The target was UPF0102 protein SAMN02745723_103111 from Enterobacterales: MDTIPSGTTRTGKITSHQVGACYEAIARRYLERSGLRFIDANIKYRGGELDLIMQDSDIWVFVEVRYRRNADYGHAADSVTWHKRQRLLYAAARWLAQRQLCLETTNCRFDVLAITGNQLQWLPNAFSADGST

The starting binder was a nanobody, numbered sequentially along its chain: EVQLVESGGGLVQAGGSLRLSCVASGIIVSNRMMAWYRQPPGNERDWVATILTTIPAYADSVKGRFTVSRDNAKNTLYLQMNSLEPEDTATYYCWDPNDQIWGQGTLVTVSS

All structures and effects on binding described here came from computation rather than measurement.

The first candidate combined R32S and M33S in CDR1 with N98R in CDR3. Binder M33 had rested against target C22, Y23, I26 and I115, N98 had touched target R69, and R32 had grazed target N118. The set was expected to reduce affinity and was dropped. S33 hydrogen-bonded to target Y23 but gave up methionine's packing, and binder W95 left target V19 and C22. Lost nonpolar contact was a plausible cause, although no substitution was isolated.

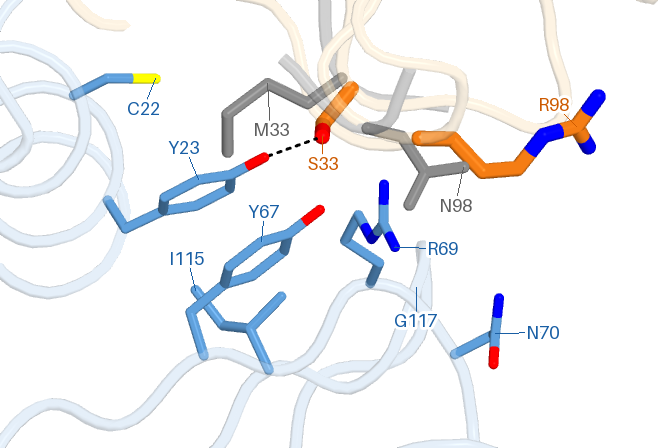
M33S and N98R near target C22, Y23, R69 and I115, with old side chains gray, new ones orange and target residues blue. Throughout, dashed lines are the polar contacts of just the one model drawn; the description keeps to bonds found in a majority of the models.

N31T and M33F came next, replacing the same methionine and an asparagine that had a backbone hydrogen bond to target N118. This pair was predicted to be advantageous and became the running best. F33 kept methionine's partners and made its own backbone bond to target N118, which T31 now only brushed. Binder T54 gained a backbone bond to target R33. The ring probably suited this largely nonpolar patch, though either substitution could have contributed.

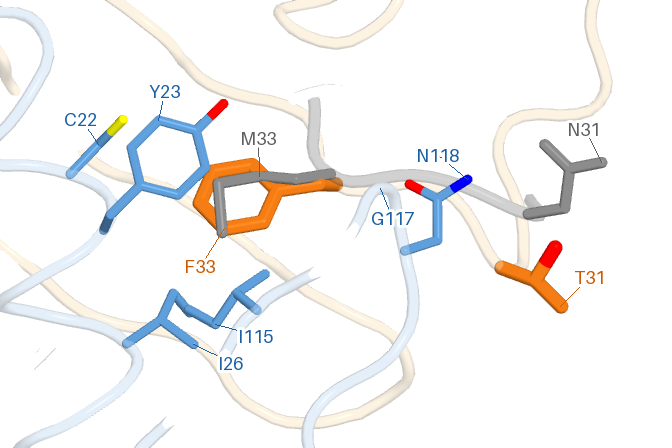
M33F and N31T beside target C22, Y23, I26, I115 and N118.

In CDR2, L52W, T54N and I55V were introduced together. L52 had contacted target I26, N118 and L120, T54 had bonded to target R33, and I55 had lain against target R29 and Y30. Affinity was expected to fall sharply, and the running best stood. No reliable binding arrangement emerged, so the loss could not be traced to any one substitution.

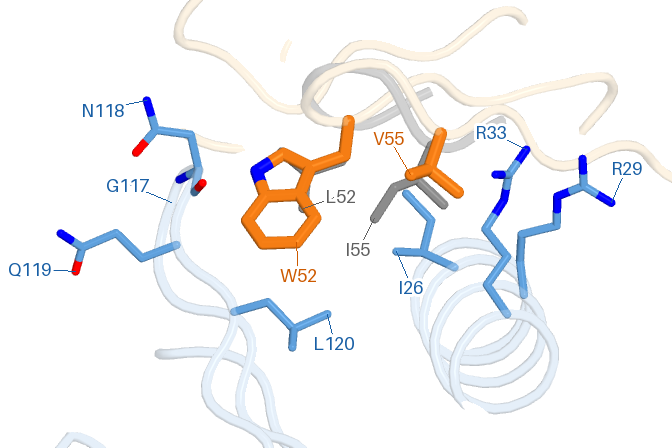
L52W and I55V with target I26, R29, R33, N118 and L120.

F33R alone replaced the ring lying on target C22, Y23, I26 and I115. It was predicted to be severely damaging and was discarded. The binder could not be placed with confidence, probably because burying a charge against this nonpolar surface was costly.

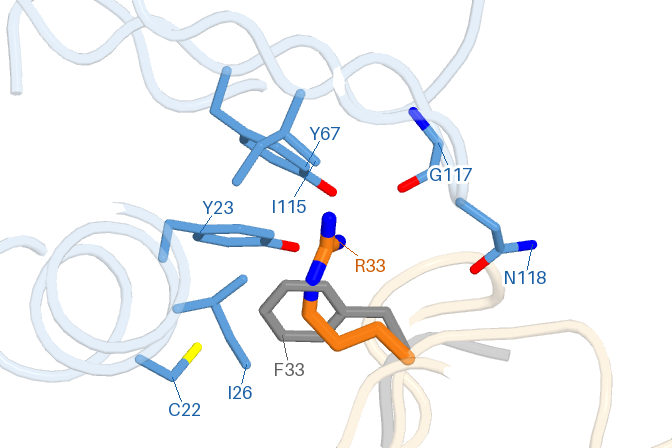
F33R, overlaid on the earlier pose, near target C22, Y23, I26 and I115.

Another single substitution, I55R, changed the CDR2 residue touching target R29 and Y30. The candidate was rejected, as it was expected to reduce affinity greatly. Its position on the target was uncertain, but arginine would have brought positive charge near target R29 and R33, making repulsion a likely explanation.

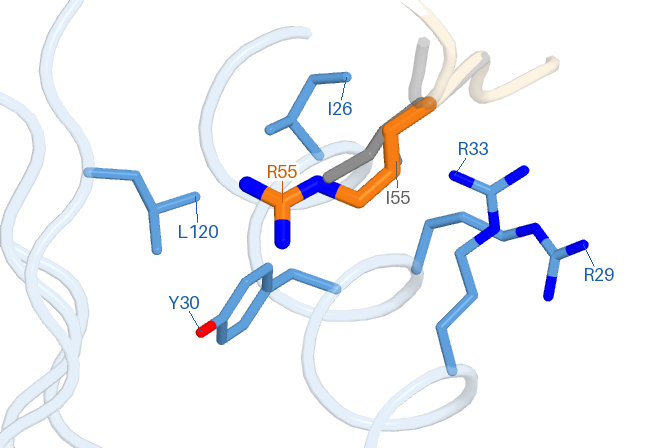
I55R, overlaid on the earlier pose, near target R29, Y30 and R33.

I101L altered a CDR3 residue with no consistent target contact. It was predicted to be tolerated, with no clear gain, and was not carried forward. L101 touched target T9, while binder L4 and W102 made backbone hydrogen bonds to target T9 and R10, respectively. These additions near the target's N terminus apparently counted for little.

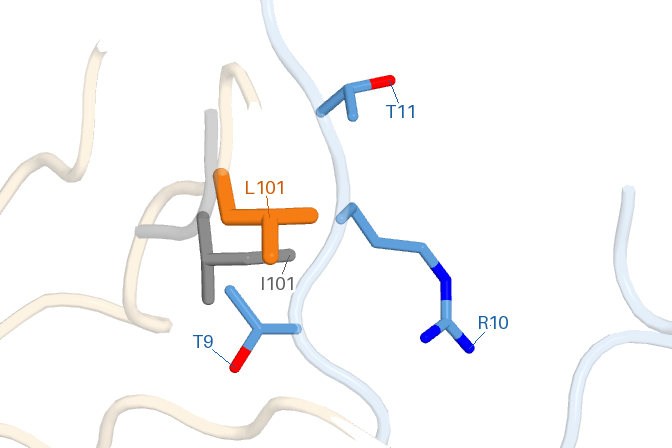
I101L alongside target T9, R10 and T11.

L52G was paired with D99Q in CDR3. The leucine had met target I26, N118 and L120, whereas the aspartate had no regular partner. A large loss of affinity was expected, and neither substitution was kept. No dependable complex was obtained. Removing the leucine side chain seemed the likelier cause, since only it had made steady contacts.

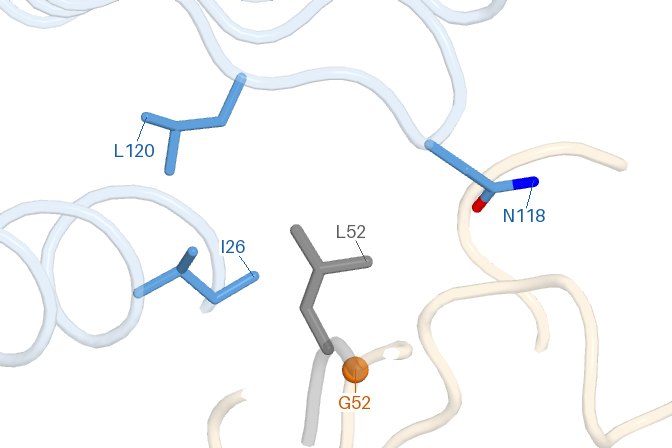
L52G opposite target I26, N118 and L120.

L52S then changed that leucine alone, placing a small polar group at its site by target I26 and L120. This was predicted to be highly damaging and left the running best unchanged. Although no trustworthy arrangement was available to inspect, the result suggested that position 52 needed nonpolar bulk.

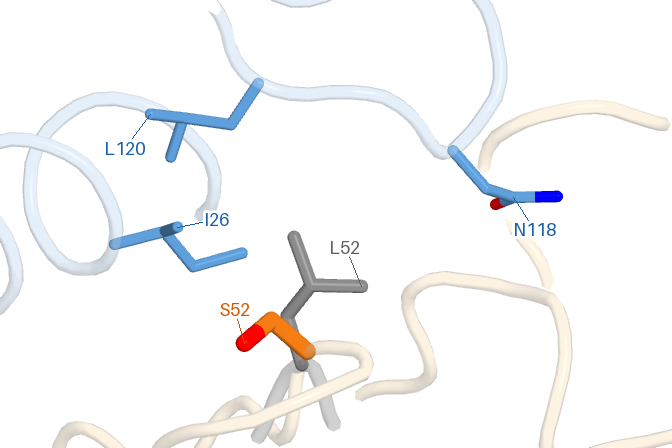
L52S facing target I26, N118 and L120.

P56I replaced a CDR2 proline that had only skimmed target R29 and R33. It was expected to enhance affinity and entered the running best. I56 itself hardly touched target R29, but binder T54 gained a further hydrogen bond to target R33. The benefit may have been indirect, with the loop settling differently once free of proline's constraint.

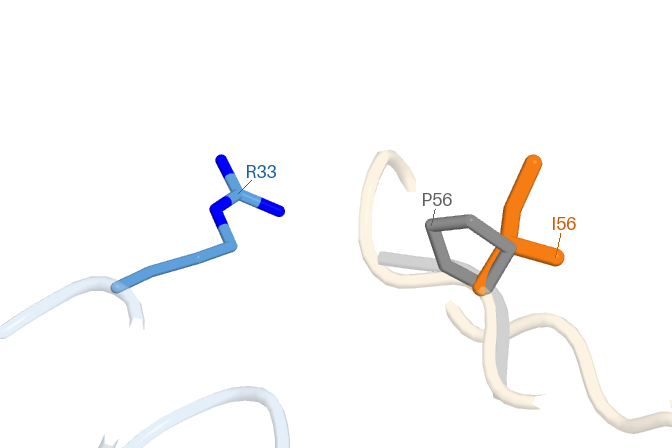
P56I shown with target R33.

The next candidate joined F33T to T50I in CDR2. F33 had covered target C22, Y23, I26 and I115, sharing C22 and I26 with binder T50. The pair was predicted to be tolerated without benefit and was not adopted. T33 kept target Y23 and added a hydrogen bond to target N118, while I50 spanned target C22, Y23 and I26. The larger residue at 50 may have compensated for the smaller one at 33.

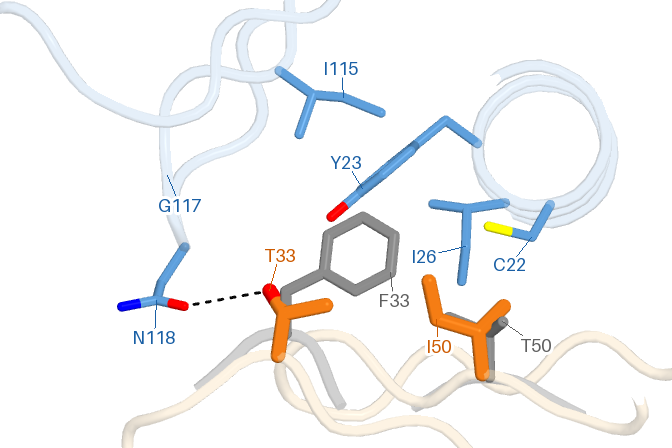
F33T and T50I against target C22, Y23, I26 and N118.

L52F, T54S and I56L changed residues that had, respectively, packed against target I26 and N118, bonded to target R33 and grazed target R29. Together they were expected to reduce affinity, so they were set aside. F52 additionally reached target Q119 and L120, but S54 retained only the backbone bond, and binder T50 lost target C22. Those losses may have outweighed the ring's wider reach.

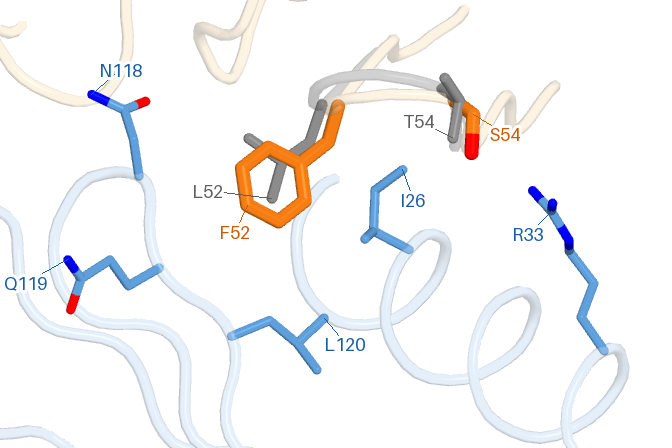
L52F and T54S near target I26, R33, Q119 and L120.

T50F and I56V replaced the threonine on target C22 and I26 and the isoleucine at the edge of target R29. The combination was predicted to be very damaging and was not retained. F50 kept the same partners, but framework W47 lost target A21 and C22, and framework Y37 stopped packing against target Q18. The bulky ring may have lifted the framework off the helix, although I56V could not be excluded.

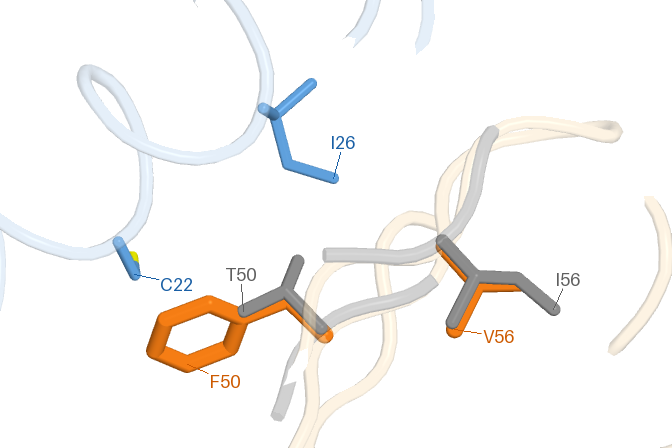
T50F and I56V with target C22 and I26.

L52A and I56D followed, at the leucine touching target I26 and N118 and the isoleucine near target R29. Reduced affinity was expected, and the running best remained. The binder shifted, A52 scarcely reached target I26, and D56 formed no salt bridge. Binder F33, Y37 and R45 lost packing with target C22, Q18 and I14, respectively. Shortening residue 52 plausibly removed a support for the wider interface.

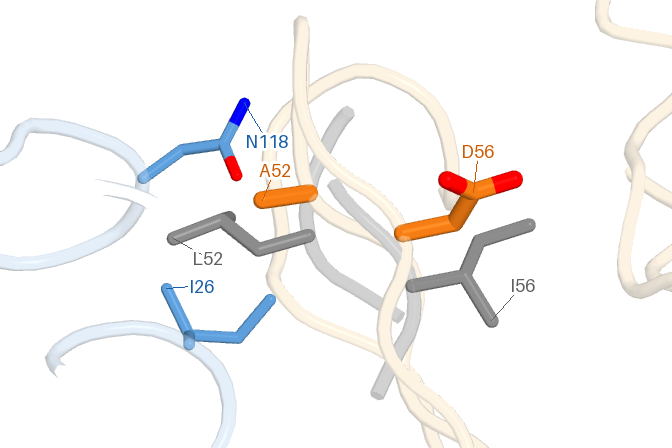
L52A and I56D with target I26 and N118.

T31G, T54D and I55L were then combined. T31 had brushed target N118, T54 had hydrogen-bonded to target R33, and I55 had lain across target I26, R29 and Y30. Predicted to be advantageous, this candidate became the running best. D54 formed a salt bridge with target R33, and L55 extended its packing to that arginine, while G31 stayed peripheral. Charge pairing and closer packing were likely contributors, but their shares were unresolved.

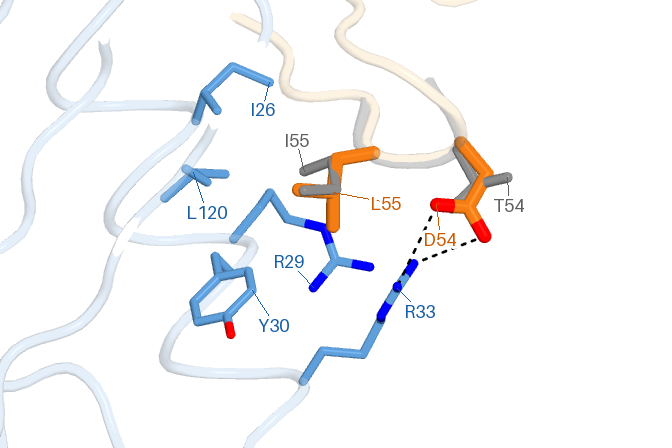
I55L and T54D beside target I26, R29, Y30 and R33.

F33K, L52N and L55Y replaced side chains that had converged on target I26 while also touching target Y23, L120 and Y30, respectively. They were expected to reduce affinity drastically and were abandoned. No convincing complex was modelled. Charge at 33 and polarity at 52 echoed F33R and L52S, leaving the tyrosine's effect unknown.

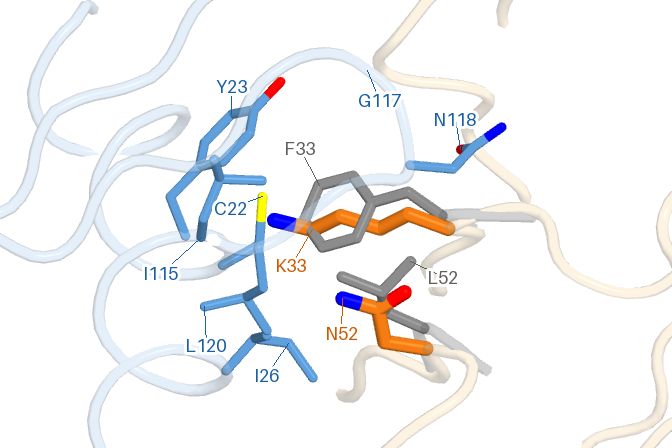
F33K and L52N, overlaid on the earlier pose, near target C22, Y23, I26 and L120.

L52W was examined alone, enlarging the residue that met target I26, N118 and L120. Affinity was expected to be essentially unchanged, so leucine stayed. W52 kept target I26 and L120 and hydrogen-bonded to the backbone of target N118, but binder Y37 and E44 lost interactions with target Q18. Gains and losses apparently balanced. This cast suspicion on T54N or I55V in the earlier tryptophan candidate, although the background had since changed.

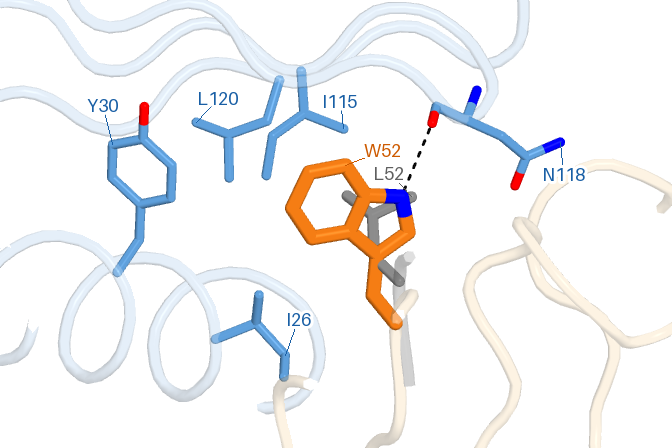
L52W among target I26, Y30, I115, N118 and L120.

T50L, L52V and D99Q changed the threonine on target C22 and I26, the leucine on target I26, N118 and L120, and an aspartate without steady contacts. The set was predicted to be damaging and was dropped. V52 kept leucine's partners and L50 added target A25, but binder Y37, W47 and A57 lost packing with target Q18, C22 and A25, respectively. As with T50F, extra bulk at 50 beside F33 may have displaced neighboring residues.

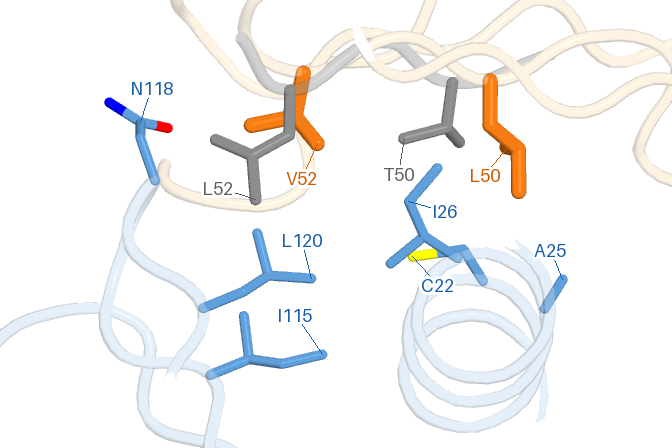
L52V and T50L near target C22, A25, I26 and L120.

G31N, R32D and L55G were made together. G31 had grazed target N118, R32 had packed against it, and L55 had spanned target I26, R29, Y30 and R33. A steep reduction in affinity was expected, and the running best held. The binder had no reliable placement. Loss of the leucine's broad contact was a reasonable explanation, though the charge reversal at 32 might also have mattered.

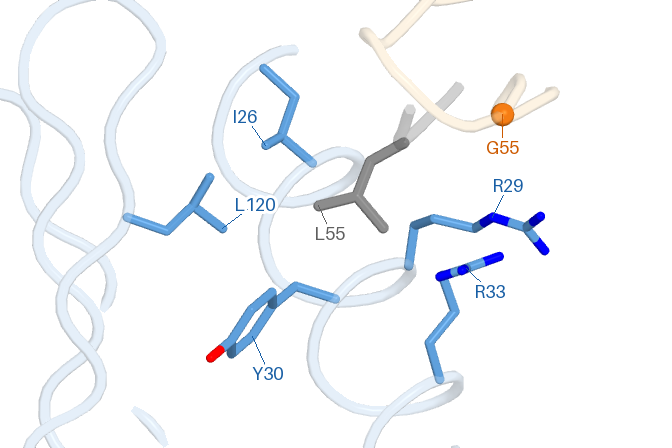
L55G opposite target I26, R29, Y30 and R33.

The overall best design carried N31G, M33F, T54D, I55L and P56I relative to the start, which together were expected to enhance affinity greatly, with a confidently modelled interface. Its sequence was: EVQLVESGGGLVQAGGSLRLSCVASGIIVSGRFMAWYRQPPGNERDWVATILTDLIAYADSVKGRFTVSRDNAKNTLYLQMNSLEPEDTATYYCWDPNDQIWGQGTLVTVSS

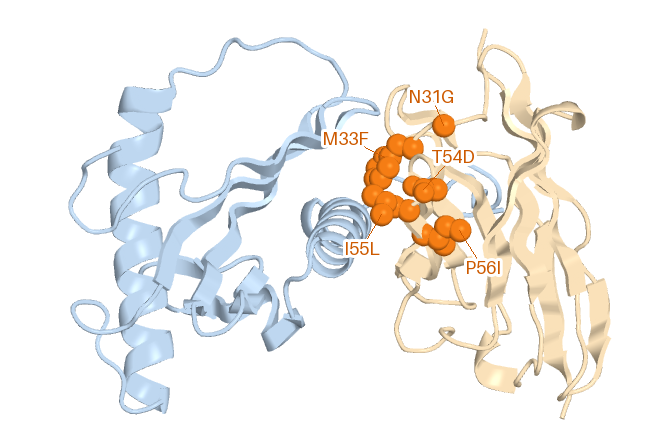
The whole final complex, with the target pale blue, the binder pale orange and side chains differing from the start as orange spheres.

Overall, the predictions favored nonpolar coverage of the target helix around C22, Y23, I26 and Y30, supplied by phenylalanine at binder position 33, leucine or tryptophan at 52, and leucine or isoleucine at 55. They favored isoleucine over proline at 56, and the best design paired an aspartate at 54 with target R33. A compact threonine suited position 50, where isoleucine was tolerated alongside a smaller residue 33. Binder Y37, R45, W47 and W95 extended the interface over target I14, Q18, A21 and C22, and several poorer candidates loosened these contacts. The predictions disfavored positive charge at 33 or 55, small or polar residues at 52, and combinations that removed the side chain at 55 or enlarged 50 while keeping F33.